A phenylalanine on one of the target's helices lies in the middle of this site, with glycines and alanines for neighbours, so that its ring forms part of a low, greasy patch. The target is a nuclear transport factor 2 family protein from Micrococcaceae, and the starting design was an 83-residue minibinder.

Target sequence: MTQVPLSAAGTLPAAEHRHLIENALALYCLAMDEHDATAAGHLLTDAQLHFKDQPLQTGADAIAGFYAGAFTNPAPTRHLITNLLTQTDGPDITYRATYQRWSLAGTHPACQAIGEYRGRFTPTPERLKWTEHRILQA

Starting binder: SGMTPEERERELQAQIGIYRSLNIAIGFLEVDDAELQRLIRESRRAYRELEANGEDEASFIVFAAAVDRVKKRAAELGVDLIV

Predicted starting complex, target first:
Amino acid sequence: MTQVPLSAAGTLPAAEHRHLIENALALYCLAMDEHDATAAGHLLTDAQLHFKDQPLQTGADAIAGFYAGAFTNPAPTRHLITNLLTQTDGPDITYRATYQRWSLAGTHPACQAIGEYRGRFTPTPERLKWTEHRILQA
Amino acid sequence: SGMTPEERERELQAQIGIYRSLNIAIGFLEVDDAELQRLIRESRRAYRELEANGEDEASFIVFAAAVDRVKKRAAELGVDLIV
């Protein structure tokens, strides 16, 4: 049996930060499922958004415009997050998670995509800023 | 319209940014549809022309139309641009 190592004290983020990050990713998935481009732009106001290795235009309005243009498929979906891993990286907190996009268009839910979200939050005195979000398709 | 030249330029650059981002996302579509792949190649060509022409408005109109044709075909196929 391979023992799962406990993270060194300097690699685990504060529990509250993990909770906030998990909640932020949930809000992002809701925005995707509701086709709420304005909410997506709001969440990612300070973030560099990437599609694989390609940076996208930054800022709330540009991100909202991107998602508004991208929401072309009217079929209802559910985005699910699993396997969320958060780690400290200097002053920042990185995350990675598996996502699944399920279509509800037919008589039964069907998985259309499995991929990965990776990114970064930067603590400030006032809040935890979302500073990077990367979408990786499988 | 009543836009100043500076306002027109800011709006053009904002729209170019949005469409460049959309073009990146469509470039990763893996759907085996010949018409979709042809339209994606057209959008790539139009983007190269936009860059070559210094991101002028006339080239942007061509590029945006090419991206919009990809979006329309993707919607017909039920394909999500973000996965």

That phenylalanine is F66. The binder's first helix lay across it and the surrounding surface, presenting I18, R20, S21, L22, I24, A25 and F28. The third helix contributed K71, while the C-terminal loop ran past target N73 and A70 toward R101 and Q137 on the strands. All structures and binding outcomes here were computed, and none was measured. Each mutant was made from the best design so far, the incumbent, and compared with it.

## Mutant 1: L22F

L22F in the binder was predicted to weaken binding severely. The leucine, on the first helix, had rested against target F66, G69 and A70, and the phenylalanine met the same three. Nearby, however, binder I18 lost target A62 and binder A25 lost F66, while some hydrogen bonds rearranged. The ring was probably too bulky for such a close approach of two helices. The starting design remained the incumbent.

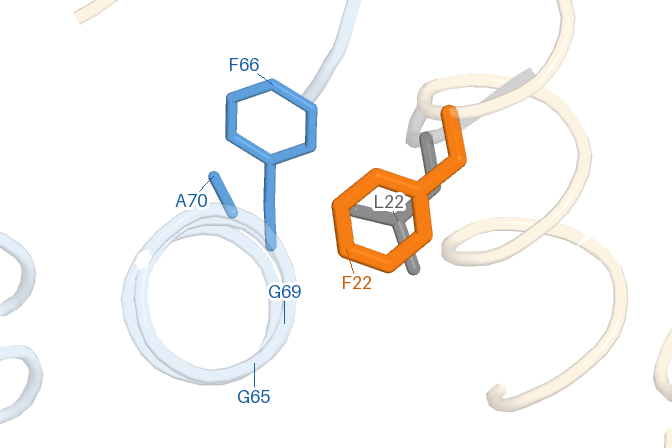
L22F beside target G65, F66, G69 and A70, with the old side chain in gray, the new one in orange and target residues in blue. Dashes in these pictures mark polar contacts in a single prediction; only those that persist from model to model count as bonds in the text.

## Mutant 2: I82F

The I82F variant was expected to bind about as well as the incumbent. In the C-terminal loop, the isoleucine had touched target F66, Y67 and A70, whereas the phenylalanine reached F51 and Q137 on the strands. It looked like an even exchange of one packing surface for another, and the mutation was not kept.

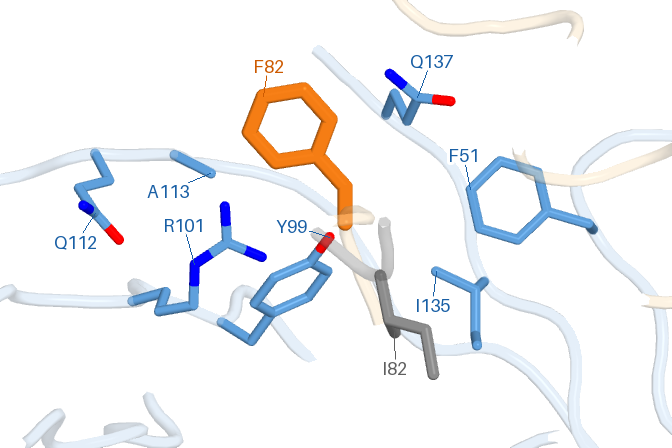
I82F among target residues including F51, Y99, I135 and Q137.

## Mutant 3: I18L

Introducing I18L brought a decline in predicted binding. The isoleucine on the first helix had covered target A62 and G65. Leucine left A62 for G65 and F66, and its backbone hydrogen-bonded to Q57. Farther off, the binder gained contacts at target T72 and N73, but its D80 lost a salt bridge to R101 and its F28 lost Q54. Moving the branch of the side chain apparently spoiled the fit, so isoleucine stayed.

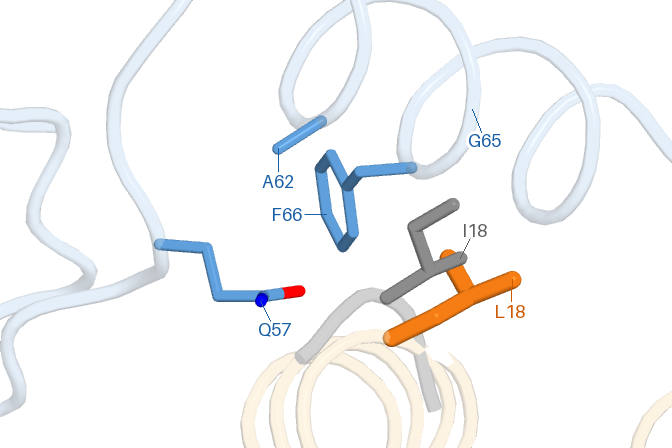
I18L with target Q57, A62, G65 and F66.

## Mutant 4: G17N

Binding was computed for G17N, and the mutation hurt it. The glycine, also on the first helix, had only grazed target Q57, and asparagine settled against that residue. The added contact does not explain the decline, though partly burying an amide without a new hydrogen bond may have carried a cost. Glycine was retained.

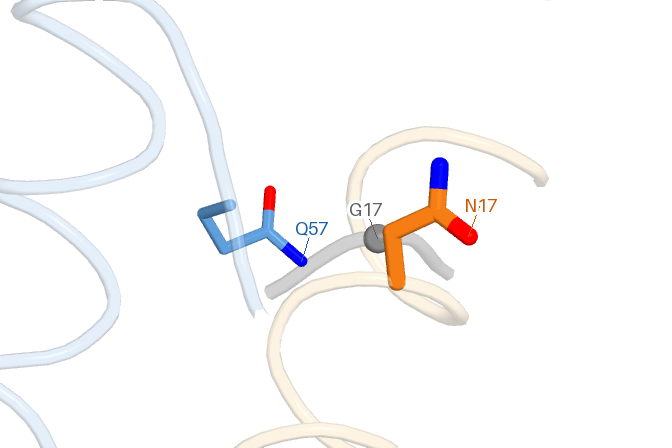
G17N next to target Q57.

## Mutant 5: K71L

In the K71L variant, modelled recognition of the target was better. The lysine on the third helix had lain against target G69 and T72. Leucine touched only T72, but binder A75 joined it there, and the backbone of binder V83 gained hydrogen bonds to target Y28 and Y117. A nonpolar side chain plausibly suited this uncharged spot and let the C-terminus settle. The K71L design became the incumbent.

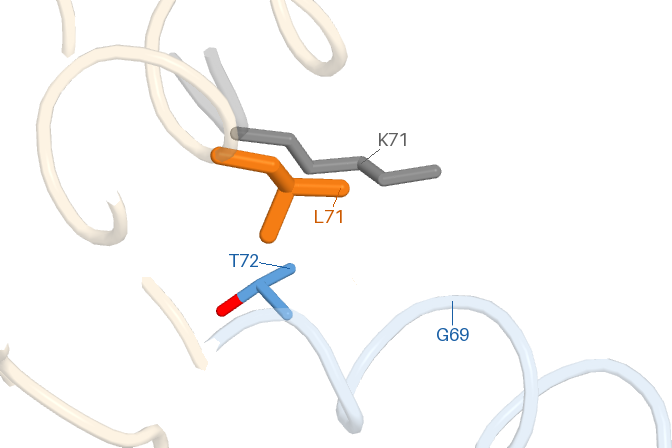
K71L with target G69 and T72.

## Mutant 6: L22F with K71L in place

When the new incumbent took on L22F, its predicted engagement with the target was badly impaired. The ring kept the leucine's contacts with target F66 and G69 but lost A70. Binder S21 also lost its hydrogen bond to the Q57 backbone, and binder F28 and I82 lost target Q54 and I135, respectively. The same result in two backgrounds suggested that there was too little room for the ring, and leucine stayed.

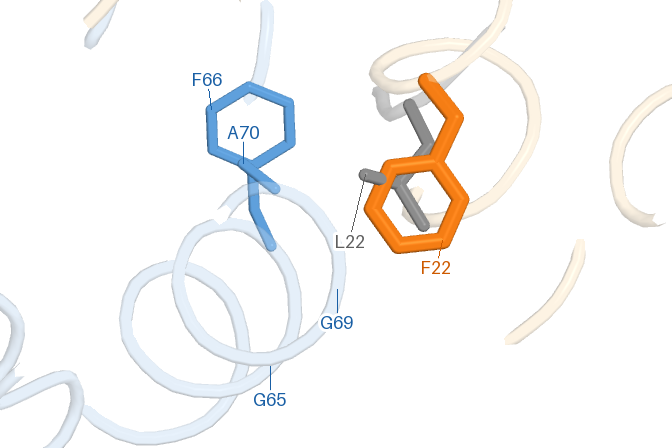
L22F in the K71L background, with target G65, F66, G69 and A70.

## Mutant 7: I18M

I18M in the binder weakened predicted binding sharply. Methionine retained target G65 but lost A62, and binder I82 came away from target I135. Like leucine, it was hydrophobic yet missed A62, so the compact, beta-branched shape of isoleucine seemed to matter beyond its greasiness. The mutation was dropped.

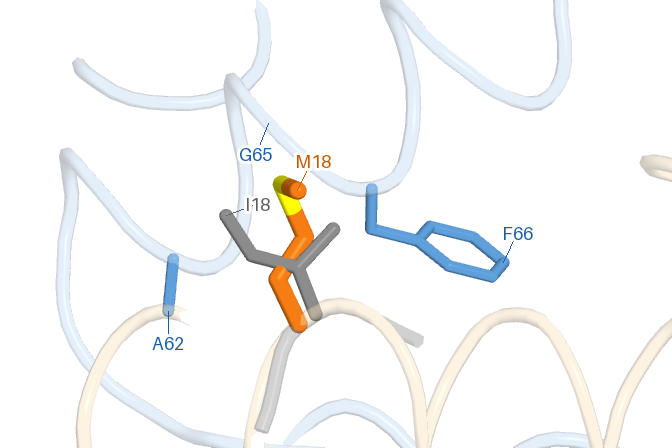
I18M against target A62, G65 and F66.

## Mutant 8: G17Y

The G17Y variant was expected to bind much less tightly than the incumbent. Where glycine had scarcely reached target Q57, tyrosine lay against L56 and Q57 and made hydrogen bonds to both. Binder S21 meanwhile switched its hydrogen bond from the backbone of Q57 to the side chain. These richer contacts do not account for so large a loss; perhaps a side chain here hindered the helix's approach to the target loop. The incumbent stood.

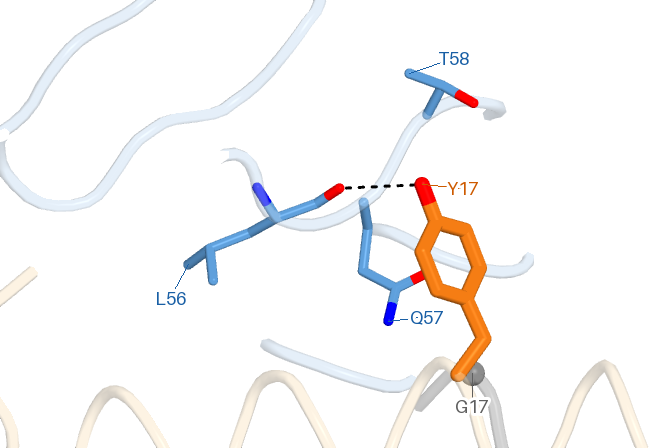
G17Y alongside target L56, Q57 and T58.

## Mutant 9: I24L

Putting in I24L gave a decline in computed binding. Both side chains reached from the first helix to target Q54 and L56, and the only contact lost was between binder I82 and target F51. The local contacts offer no clear explanation, although the two isomers may have fitted the loop differently. Isoleucine was kept.

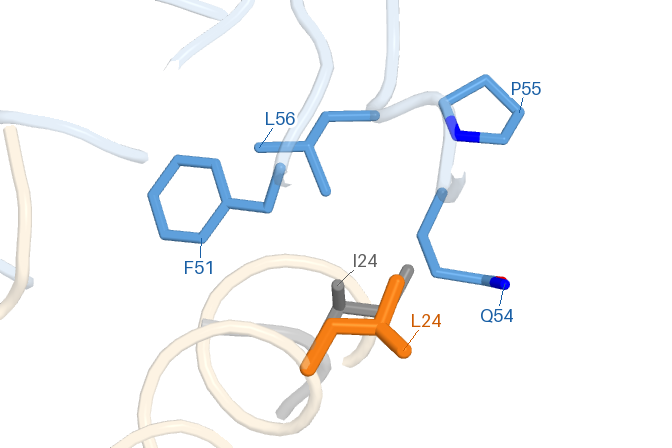
I24L with target F51, Q54, P55 and L56.

## Mutant 10: G17E

When G17E was evaluated, it hurt predicted binding. Glutamate, like glycine, only brushed target Q57, while binder S21 lost its bond to the Q57 backbone and binder I82 lost target I135. An amide, an aromatic ring and an acid had now all fared worse than glycine, which suggested that the position was best left without a side chain. The incumbent was unchanged.

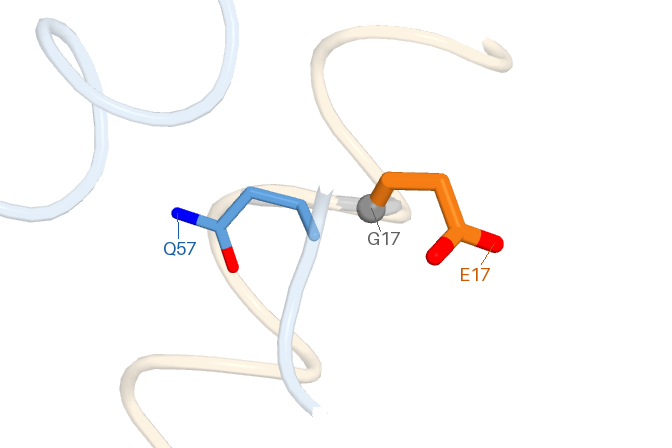
G17E near target Q57.

## Mutant 11: A25R

In the A25R variant, predicted recognition of the target was far poorer. The alanine on the first helix had tucked its methyl group against target F51 and F66. With arginine the complex could not be modelled reliably, so there were no new contacts to interpret. Presumably a long, charged side chain could not be housed in that small aromatic recess. Alanine stayed.

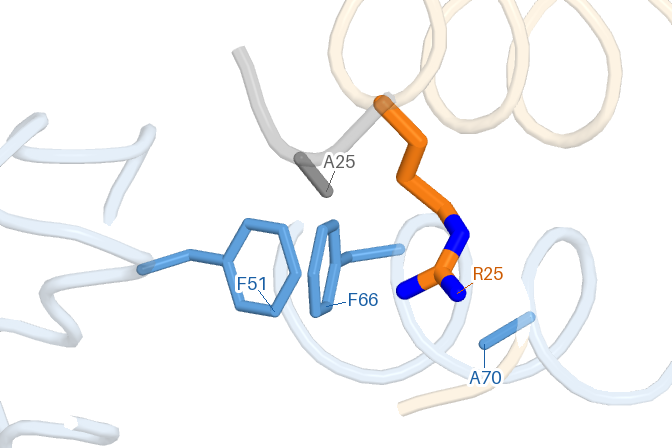
The site of A25R, with target F51, F66 and A70.

## Mutant 12: S21I

Once the binder took on S21I, its modelled engagement was greatly impaired. The serine on the first helix had sat against target L56 and F66 and hydrogen-bonded to the Q57 backbone; isoleucine kept only F66. Binder L22 lost target A70, I24 lost L56, and the C-terminal loop gave up a bond to N73 while gaining contacts at Y99 and R101. The extra bulk seemed to have pushed the binder into a different position, and the mutation was discarded.

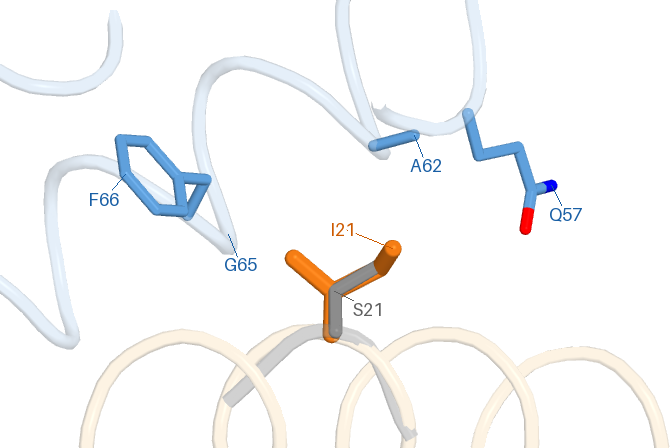
S21I with target Q57, A62, G65 and F66, the old binder superposed on the new pose.

## Mutant 13: V83D

V83D in the binder was predicted to strengthen binding. The C-terminal valine had touched target M32 and Y67, with backbone hydrogen bonds to Y28 and Y117. Aspartate instead formed a salt bridge with R101 and lay against Y99 and Q137, hydrogen-bonding to both, while its backbone bonded to H79 and Y117. This part of the sheet offers a positive charge and several hydrogen-bond donors, which probably suited a carboxylate better than a hydrocarbon. The design carrying K71L and V83D became the incumbent.

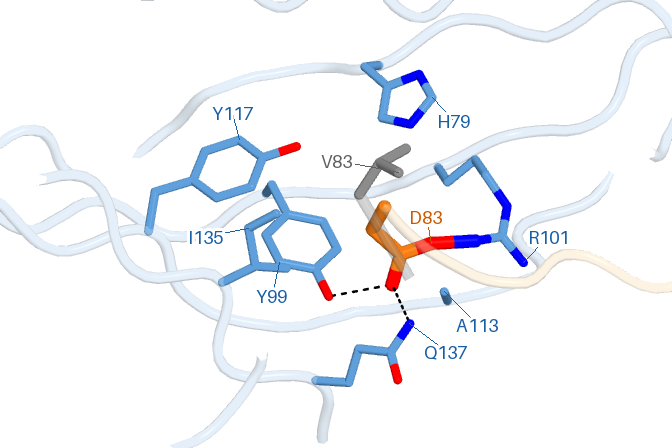
V83D among target residues including H79, Y99, R101, Y117 and Q137.

## Mutant 14: S21A

The S21A variant was expected to bind about as tightly as the incumbent. Alanine gave up the serine's hydrogen bond to the target Q57 backbone, but kept L56 and F66 and touched Q57. Among other small shifts, binder R20 lost its bond to Q57 and the backbone of binder G17 gained one. Set beside S21I, this implied that small size mattered more than the hydroxyl. With no clear gain, serine stayed.

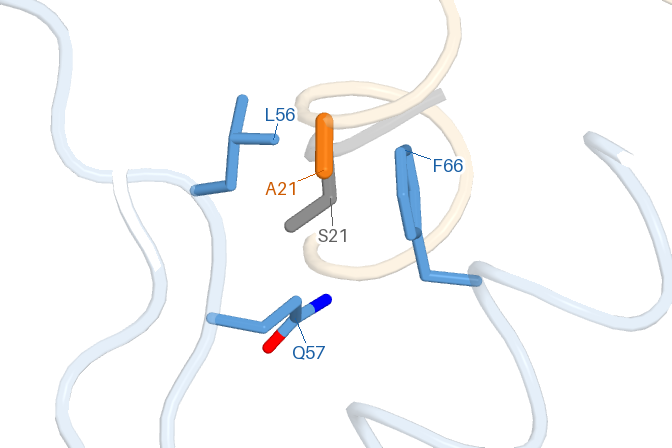
S21A with target L56, Q57 and F66.

## Mutant 15: D80S

Introducing D80S produced no real shift in predicted binding. Serine preserved this loop residue's hydrogen bond to target N73, but lost the packing against N73 and R101 and the salt bridge to R101. Binder D83 adjusted its bonds around target Y28 and H79. Since D83 also paired with R101, the bridge from position 80 may have been dispensable. The mutation was not carried forward.

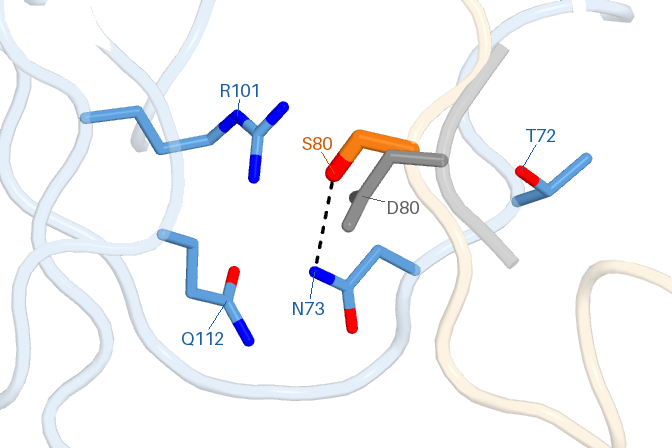
D80S with target T72, N73, R101 and Q112.

## Mutant 16: I18N

Binding was modelled for I18N, which hurt it badly. Asparagine touched target G65 but lost the isoleucine's contact with A62, as leucine and methionine had. A polar amide was probably also a poor cover for this nonpolar stretch of helix. The incumbent held.

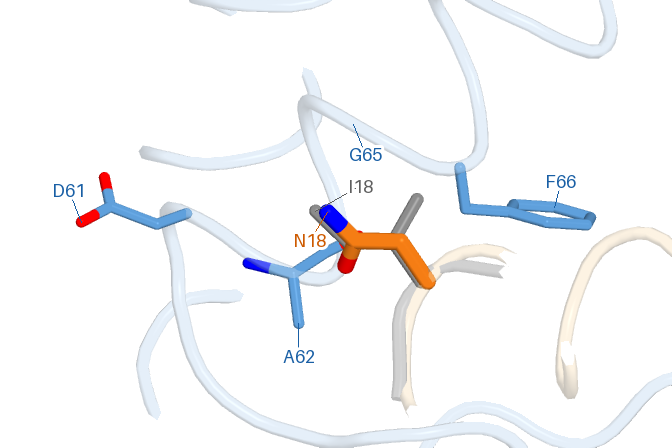
I18N with target D61, A62, G65 and F66.

## What the target wants

The best design overall carried K71L and V83D. It was predicted to bind far better than the starting design, and its interface was modelled with confidence.

Final binder: SGMTPEERERELQAQIGIYRSLNIAIGFLEVDDAELQRLIRESRRAYRELEANGEDEASFIVFAAAVDRVLKRAAELGVDLID

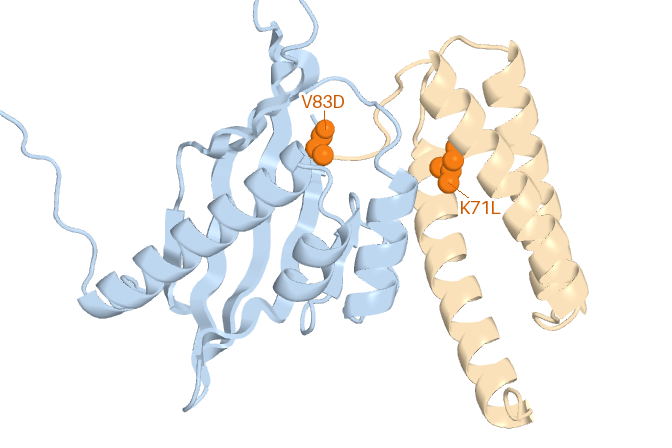
The whole final complex, with the target in pale blue, the binder in pale orange and the side chains changed by K71L and V83D as orange spheres.

The predictions favor a first helix that fits closely over target F66 and its neighbours. That means glycine at binder position 17, isoleucine at 18 to cover target A62 and G65, serine or alanine at 21, leucine at 22, isoleucine at 24, and alanine at 25 against target F51 and F66. Binder R20 and F28 also make contact, but neither was varied.

Beyond that helix, they favor leucine over lysine at binder position 71, beside target T72, and a C-terminal aspartate at 83 to meet target Y99, R101 and Q137. The binder's loop appears more forgiving than its first helix, accepting phenylalanine at 82 and, with D83 present, serine at 80.

They argue against adding a side chain at binder position 17, bulk at 21 or 22, or a long charged residue at 25, and even against exchanging isoleucine for leucine at 18 or 24. Overall, they favor closely matched shape on the nonpolar patch and a carboxylate among the polar groups of the sheet.